# Changing a minibinder against a NADAR domain protein

The starting design is a 65-residue minibinder that lays two helices against its target, a NADAR domain-containing protein from Bacillales. It also pairs a strand with the target and tucks its tail among hydrophobic side chains. All structures and effects on binding here are computed predictions, not measurements.

Target: MAPGFPIFIGDIKIRTSEALYQACRFPHLPDVQRAIIREASPMTAKMKSKPHCRHSRADWDDVRIKIMRWCLRIKLFQNWTTFAVELERTEDFPIVEESHKDSFWGAIPDEDNHLYGTNALGRLLMELREEARNIHEESVVINTPNLEQFLLFGEPIPRITCRLKQQPSVVKSKSEKSDIEQIFLFEE

Starting design: MTRRPLRQVPTNASPEEIERAREAVLAPLRADDRDLAETLEENPVRIPAAMPRVPAGYFGFSLDD

Co-folded model of the target and the binder:
């Protein structure tokens, strides 16, 4: 299974970007969000989301790409020294997310030895790869999508500031002055 | 990380074919956010399976149930 790239919204640790993405369906259902965020793997987070999908925010289909883009940017900038390396390993090749069933986020094998689909996730990953190559700053601000009811556990989700100079090491929870810095700014 | 490296697969695709595939994937993302999902769905990609690509879930999302 792919290793996790953990992310933080304020003080809330989220083990996978899939969990954050799925939780964003349910700004009005904090208990559903907690059940999803609790999961350690993308697959189990998605499984916890599926029974509630009919109760997703009404505009989900209109905003889900924007939300996925936001999730991916958080993953990249909070895991800069690891995830950016993985993106660069794809060089300049197209990123196509092969799937058996999902032709929107990925592409499905067809009978002519091709992959066919919208490949929205692959498109966003290529966009993100280009963004990573063009970042020269020591920090990045990730603004929230301009959406109504963008909440996690009933609270507005804040803008996120990431310092990109991080050492890939075990995070020491007893000191915030360690060699590893992640800065979360509280929005007014 | 203990994850296996991406496989390098030889390809006969020319630099022009690679760039055409890149542009087909990227161009619709430049659309206005208001219509982005429809623009992407109206412009699906179709590429040879032999084209270098990543397996599902490599970047931490689960597309399959």
């Amino acid at each position: 299974m792919a290793p996790g790239f953990p992310i933080f919204i304020g003080d809330i640790k989220i083990r996978t970007s899939e969990a954050l993405y799925q939780a964003c369906r349910f700004p009005h259902l904090p208990d559903v969000q907690r059940a999803i965020i609790r999961e350690a793997s993308p697959m189990t987070a998605k499984m916890k989301s599926k029974p509630h999908c009919r109760h997703s925010r009404a505009d989900w289909d209109d905003v889900r790409i924007k939300i996925m883009r936001w999730c991916l940017r958080i993953k990249l900038f909070q895991n800069w020294t690891t995830f950016a390396v993985e993106l660069e390993r794809t060089e300049d090749f197209p990123i196509v997310e092969e799937s058996h069933k999902d032709s929107f986020w990925g592409a499905i094998p067809d009978e002519d030895n091709h992959l066919y689909g919208t490949n929205a996730l692959g498109r966003l990953l290529m966009e993100l790869r280009e963004e990573a190559r063009n970042i020269h700053e020591e920090s990045v601000v990730i603004n929230t999508p301009n959406l109504e009811q963008f909440l996690l556990f009933g609270e507005p989700i804040p803008r996120i500031t990431c310092r990109l100079k991080q050492q890939p090491s075990v995070v020491k929870s007893k000191s915030e002055k360690s060699d590893i810095e992640q800065i979360f700014l509280f929005e007014e | 990380m203990t994850r296996r490296p991406l496989r390098q697969v030889p390809t006969n695709a020319s630099p022009e074919e690679i760039e055409r595939a890149r542009e087909a994937v990227l161009a619709p993302l430049r659309a206005d956010d208001r219509d982005l999902a429809e623009t992407l769905e109206e412009n699906p990609v179709r590429i040879p399976a032999a084209m270098p690509r990543v397996p599902a879930g490599y970047f931490g999302f689960s597309l399959d149930d």

## p.Ala24Glu, p.Val25Leu and p.Pro52Ala

Q: Does this variant show enhanced affinity over the starting design?

A: Yes, predicted affinity is greatly enhanced. In the binder's first helix, Leu25 keeps valine's contacts with target Arg123 and Met126 and adds Pro94 and Asn119, plausibly filling more space. Binder Glu24 loses a backbone hydrogen bond to target Arg123, and loop residue Ala52 trades target Phe93 for Val96. The pose shifts, and no single change can take the credit. All three carry forward.

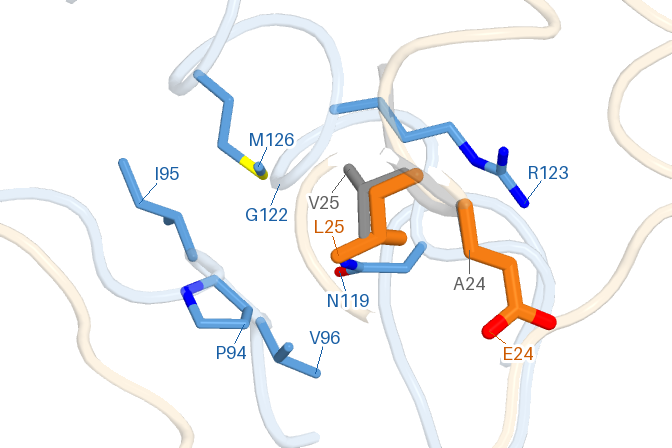
p.Val25Leu and p.Ala24Glu near target Pro94, Asn119, Arg123 and Met126, with old side chains gray, new ones orange and target residues blue. The close-ups each come from a single predicted structure, whose polar contacts are dashed; some don't hold up in repeat predictions, and the text doesn't count them.

## p.Leu26Tyr

Q: Is this change likely to hurt the interaction?

A: Yes, it is predicted to hurt badly against the best design so far. This first-helix leucine rests on target Met126; tyrosine also reaches Glu127 and Glu130, while binder Leu29 loses target Glu127. The ring may crowd its neighbor.

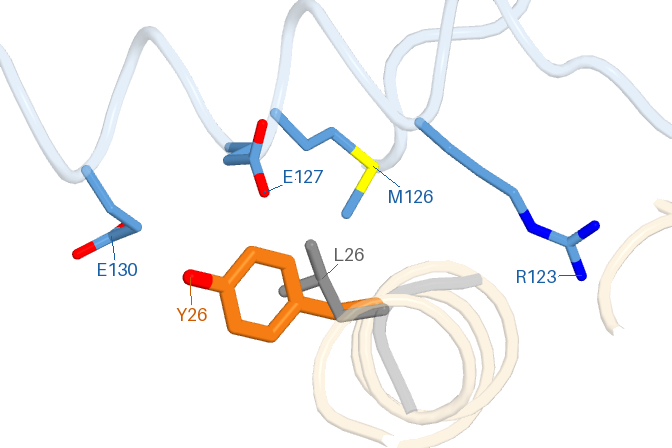
p.Leu26Tyr beside target Met126, Glu127 and Glu130.

## p.Leu29Trp, p.Glu41Leu and p.Val45Phe

Q: Which label fits: beneficial, detrimental or neutral?

A: Strongly detrimental, by prediction. In the binder's helices, Trp29 adds target Leu124, and Leu41 still meets target Phe104. In its first strand, Phe45 stays paired with target Gly117 and adds packing around Val96 and Asn119. These gains do not explain the loss.

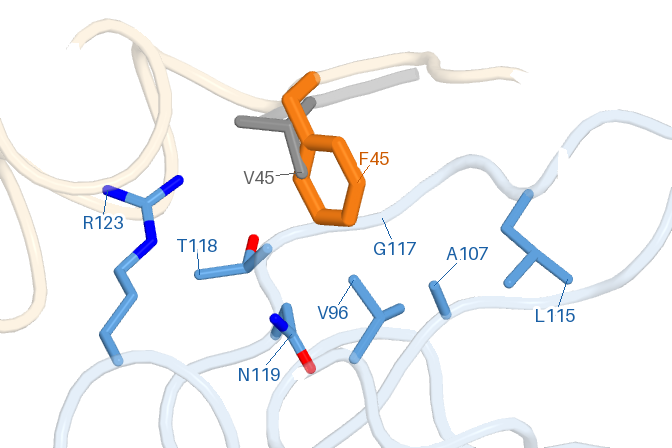
p.Val45Phe near target Val96, Gly117 and Asn119.

## p.Leu29Gln, p.Tyr58His and p.Leu63Ile

Q: With a budget only for improvements, does this variant qualify?

A: It doesn't; predicted binding falls sharply. Binder Gln29 loses target Glu127. In the tail, His58 loses target Leu121 and Leu125, and Ile63 swaps target Glu18 for Met68. Reduced hydrophobic packing may contribute.

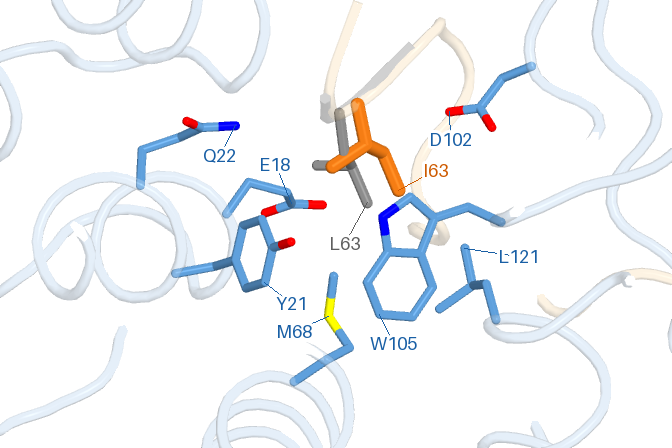
p.Leu63Ile among target Tyr21, Met68 and Trp105.

## p.Glu41Ala, p.Met51Leu and p.Phe59Ile

Q: Any binding penalty here?

A: Yes, a predicted penalty. Binder Glu41 rests on target Phe104, loop residue Met51 on target Pro94, and tail residue Phe59 on target Glu18 and Pro42. Their replacements only graze the target, suggesting insufficient reach.

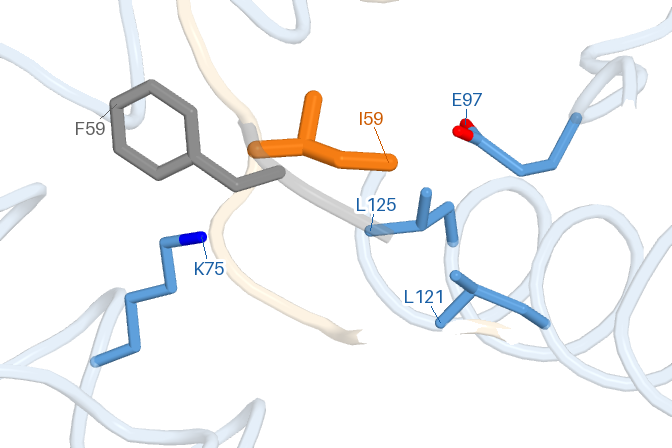
p.Phe59Ile near target Lys75, Leu121 and Leu125, with the old binder laid onto the new pose.

## p.Leu63Val

Q: Is this variant worse at binding than the best design so far?

A: No, they are predicted to be comparable. The shorter tail side chain gives up target Glu18, Tyr21 and Gln22 but keeps Trp105 and a backbone hydrogen bond to Asp102, which apparently suffices.

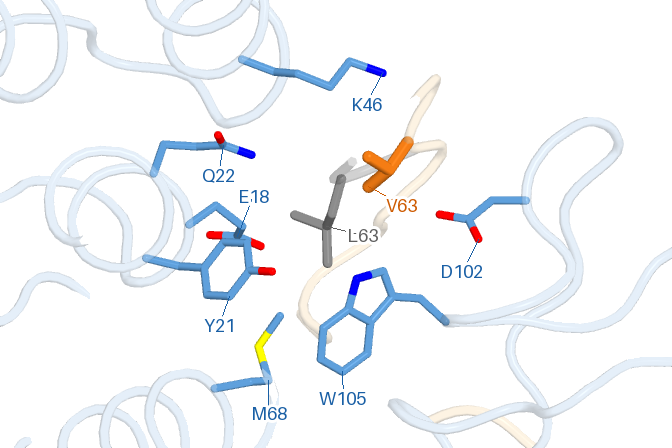
p.Leu63Val near target Tyr21, Asp102 and Trp105.

## p.Pro28Trp, p.Ala49Tyr and p.Leu63Glu

Q: Do these changes enhance affinity?

A: No, predicted affinity is greatly diminished. Binder Trp28 loses proline's faint contact, while loop residue Tyr49 adds target Glu98. Binder Glu63 forms a salt bridge with target Arg25 but places a charge against aromatic Tyr21 and Trp105, a possible cost. The pose also shifts, obscuring the cause.

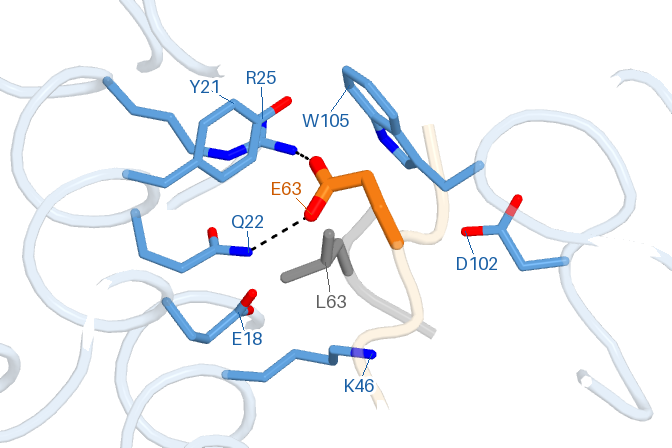
p.Leu63Glu beside target Tyr21, Arg25 and Trp105.

## p.Leu25Gln, p.Glu41Arg and p.Ser62Asp

Q: Would you expect these to hurt the interaction?

A: No, the modelled interaction stays about the same. Binder Gln25 loses target Pro94 but hydrogen-bonds to Asn119. Binder Arg41 gains a salt bridge to target Asp61, and binder Asp62 a hydrogen bond to target Ser99. Both also approach like charges, so the effects may cancel.

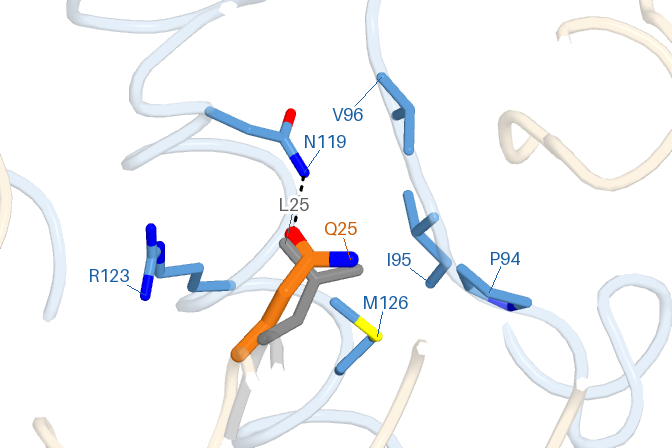
p.Leu25Gln near target Pro94, Asn119 and Arg123.

## p.Leu36Pro, p.Arg53Leu and p.Ser62Ala

Q: Beneficial, detrimental or neutral?

A: Detrimental to predicted binding, with a shifted pose. Binder Pro36 loosens contact with target Ile65 and may strain the second helix. In the second strand, Leu53 loses backbone pairing with target Pro94 and Val96. Binder Ala62 moves its packing from target Lys46 to Pro42 and Met43.

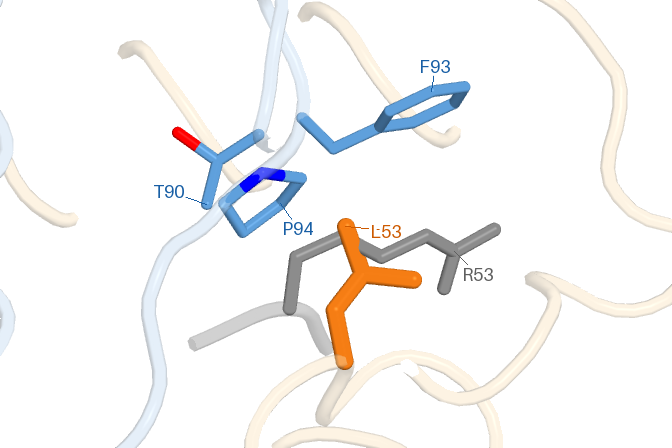
p.Arg53Leu beside target Thr90, Phe93 and Pro94.

## p.Gln8Lys

Q: If only better binders earn a place, does this one?

A: It doesn't; predicted binding is flat. Neither side chain at this binder loop position contacts the target consistently, probably explaining the indifference.

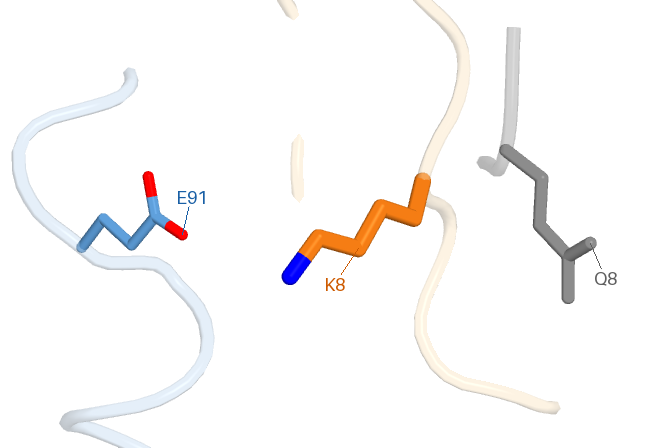
p.Gln8Lys with target Glu91.

## p.Pro55Ser

Q: Does this change carry a binding penalty?

A: None; it is a predicted bonus, and it carries forward. Proline in the binder's second strand lies against target Glu86, Leu87, Thr90 and Leu125. With serine the pose shifts, and this position pairs with the backbone of target Val96 and Glu98 and hydrogen-bonds to Glu97. Serine has the backbone NH that proline lacks, which probably allows the pairing.

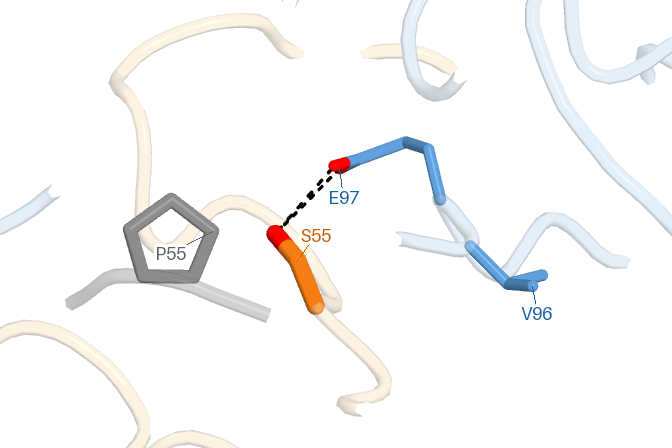
p.Pro55Ser beside target Val96 and Glu97, with the old binder laid onto the new pose.

## p.Leu25Phe, p.Ala56Arg and p.Leu63Val

Q: Is this variant worse than the best design so far, now carrying Ser55?

A: No, computed binding is comparable. Binder Phe25 adds target Val96 and Asn119, and loop residue Arg56 settles against target Glu98. Binder Val63 loses target Ser99 but keeps Trp105. The extra packing brings no evident net gain.

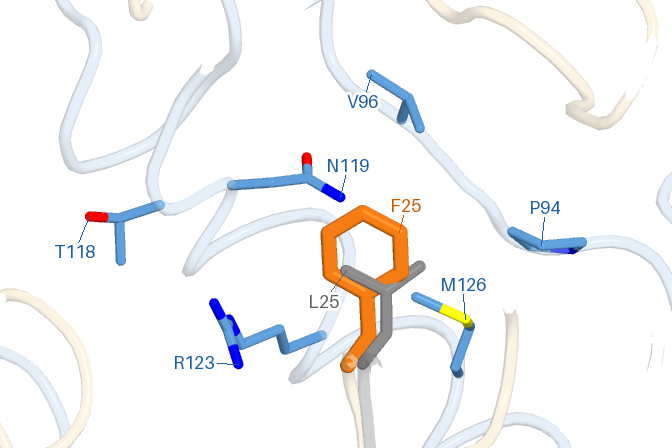
p.Leu25Phe among target Pro94, Val96, Asn119 and Met126.

## p.Arg3Leu, p.Arg22Leu and p.Leu63Ile

Q: Is affinity enhanced here?

A: No, it is predicted to diminish steeply. Binder Leu3 loses a salt bridge with target Glu86, and first-helix Leu22 a hydrogen bond to target Asp92; leucine side chains can make neither. Binder Ile63 moves toward target Tyr21 and Met68 as the pose shifts. Any of these could contribute.

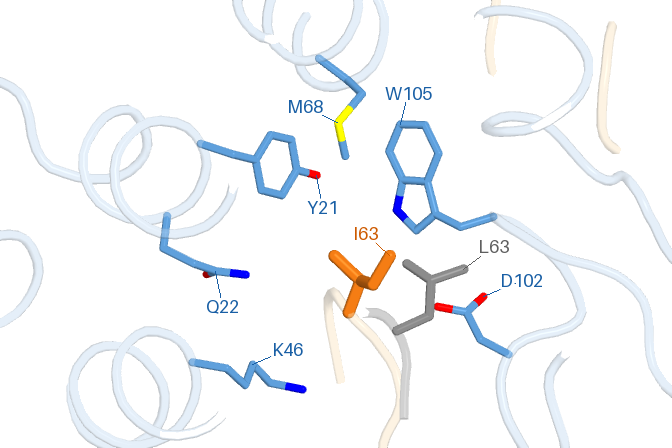
p.Leu63Ile near target Tyr21, Met68 and Trp105, with the old binder laid onto the new pose.

## p.Arg20Ala

Q: Could you say whether this is likely to hurt?

A: The predicted interaction is about the same. Neither arginine nor alanine at this first-helix position holds onto the target. Binder Arg3 loses its salt bridge to target Glu86, suggesting that bridge is dispensable.

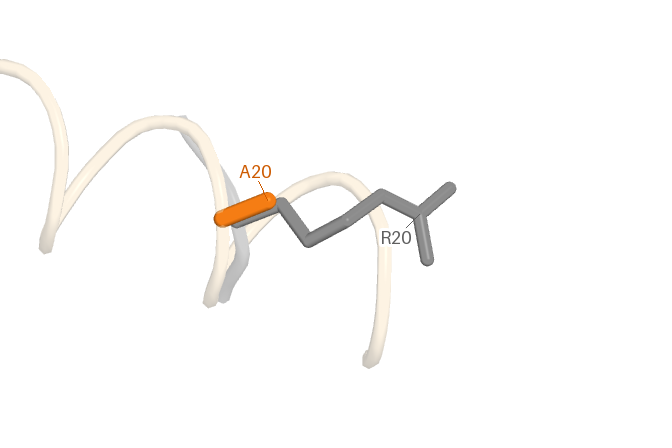
p.Arg20Ala, with no target residue close enough to draw.

## p.Ile47Arg, p.Val54Ala and p.Ser62Ala

Q: Would you call this beneficial, detrimental or neutral?

A: Highly detrimental to modelled binding. In the binder's strands, Arg47 leaves target Pro94 for His114, and Ala54 loses packing against target Glu98 and Leu115 despite gaining backbone bonds. Binder Ala62 keeps its backbone bonds. Losing two branched, strand-favoring side chains is a plausible cause.

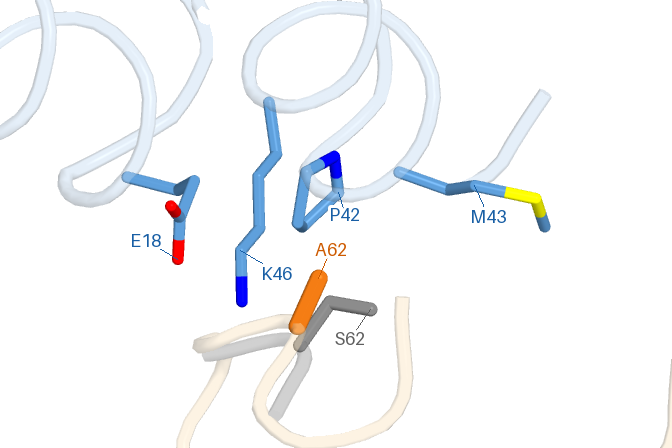
p.Ser62Ala near target Glu18, Pro42 and Lys46.

## p.Ala50Ser, p.Ser62Asp and p.Leu63Val

Q: Does this variant qualify as an improvement worth paying for?

A: It doesn't; expected binding is level. Binder loop position 50 still makes no lasting contact. Binder Asp62 keeps backbone bonds to target Glu18 and Lys46, and binder Val63 stays against target Glu97 and Trp105, apparently preserving the tail's hold.

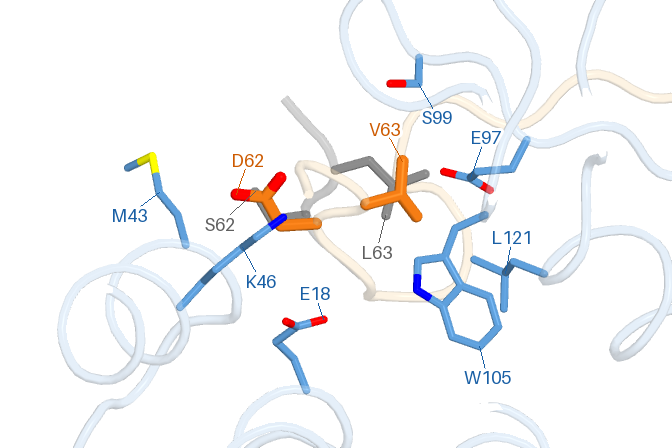
p.Leu63Val and p.Ser62Asp near target Glu18, Lys46, Glu97 and Trp105.

## What the target wants

The best design overall carries p.Ala24Glu, p.Val25Leu, p.Pro52Ala and p.Pro55Ser. It is predicted to bind far better than the start, with a confidently modelled interface.

Final design: MTRRPLRQVPTNASPEEIERAREELLAPLRADDRDLAETLEENPVRIPAAMARVSAGYFGFSLDD

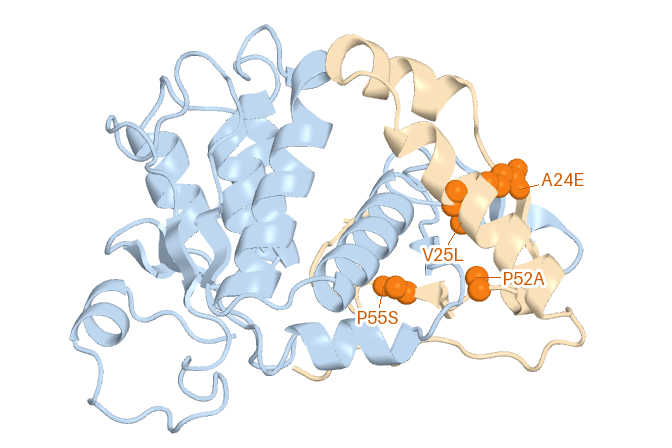
The final complex, with the target pale blue, the binder pale orange and changed side chains as orange spheres.

The predictions favor backbone pairing along two target stretches: binder Val45, Ile47 and Ala49 against target Asn113 to Gly117, and binder Arg53 and Ser55 against target Pro94 to Glu98. Serine over proline at binder position 55 is the only gain traced to a single change.

They also favor binder leucines at 25, 26 and 29 over the target helix bearing Arg123 and Met126, although 25 accepts glutamine or phenylalanine in the combinations tried. In the binder's tail, aromatic Phe59 and Phe61 cover hydrophobic target surface, and position 63 suits leucine or valine beside target Trp105.

The predictions argue against tyrosine at binder position 26. Less certainly, since these changes come in groups, they discourage proline in the second helix, smaller replacements for the tail's aromatics, and replacing the strands' valines and isoleucine. Added contacts alone do not assure better predicted binding.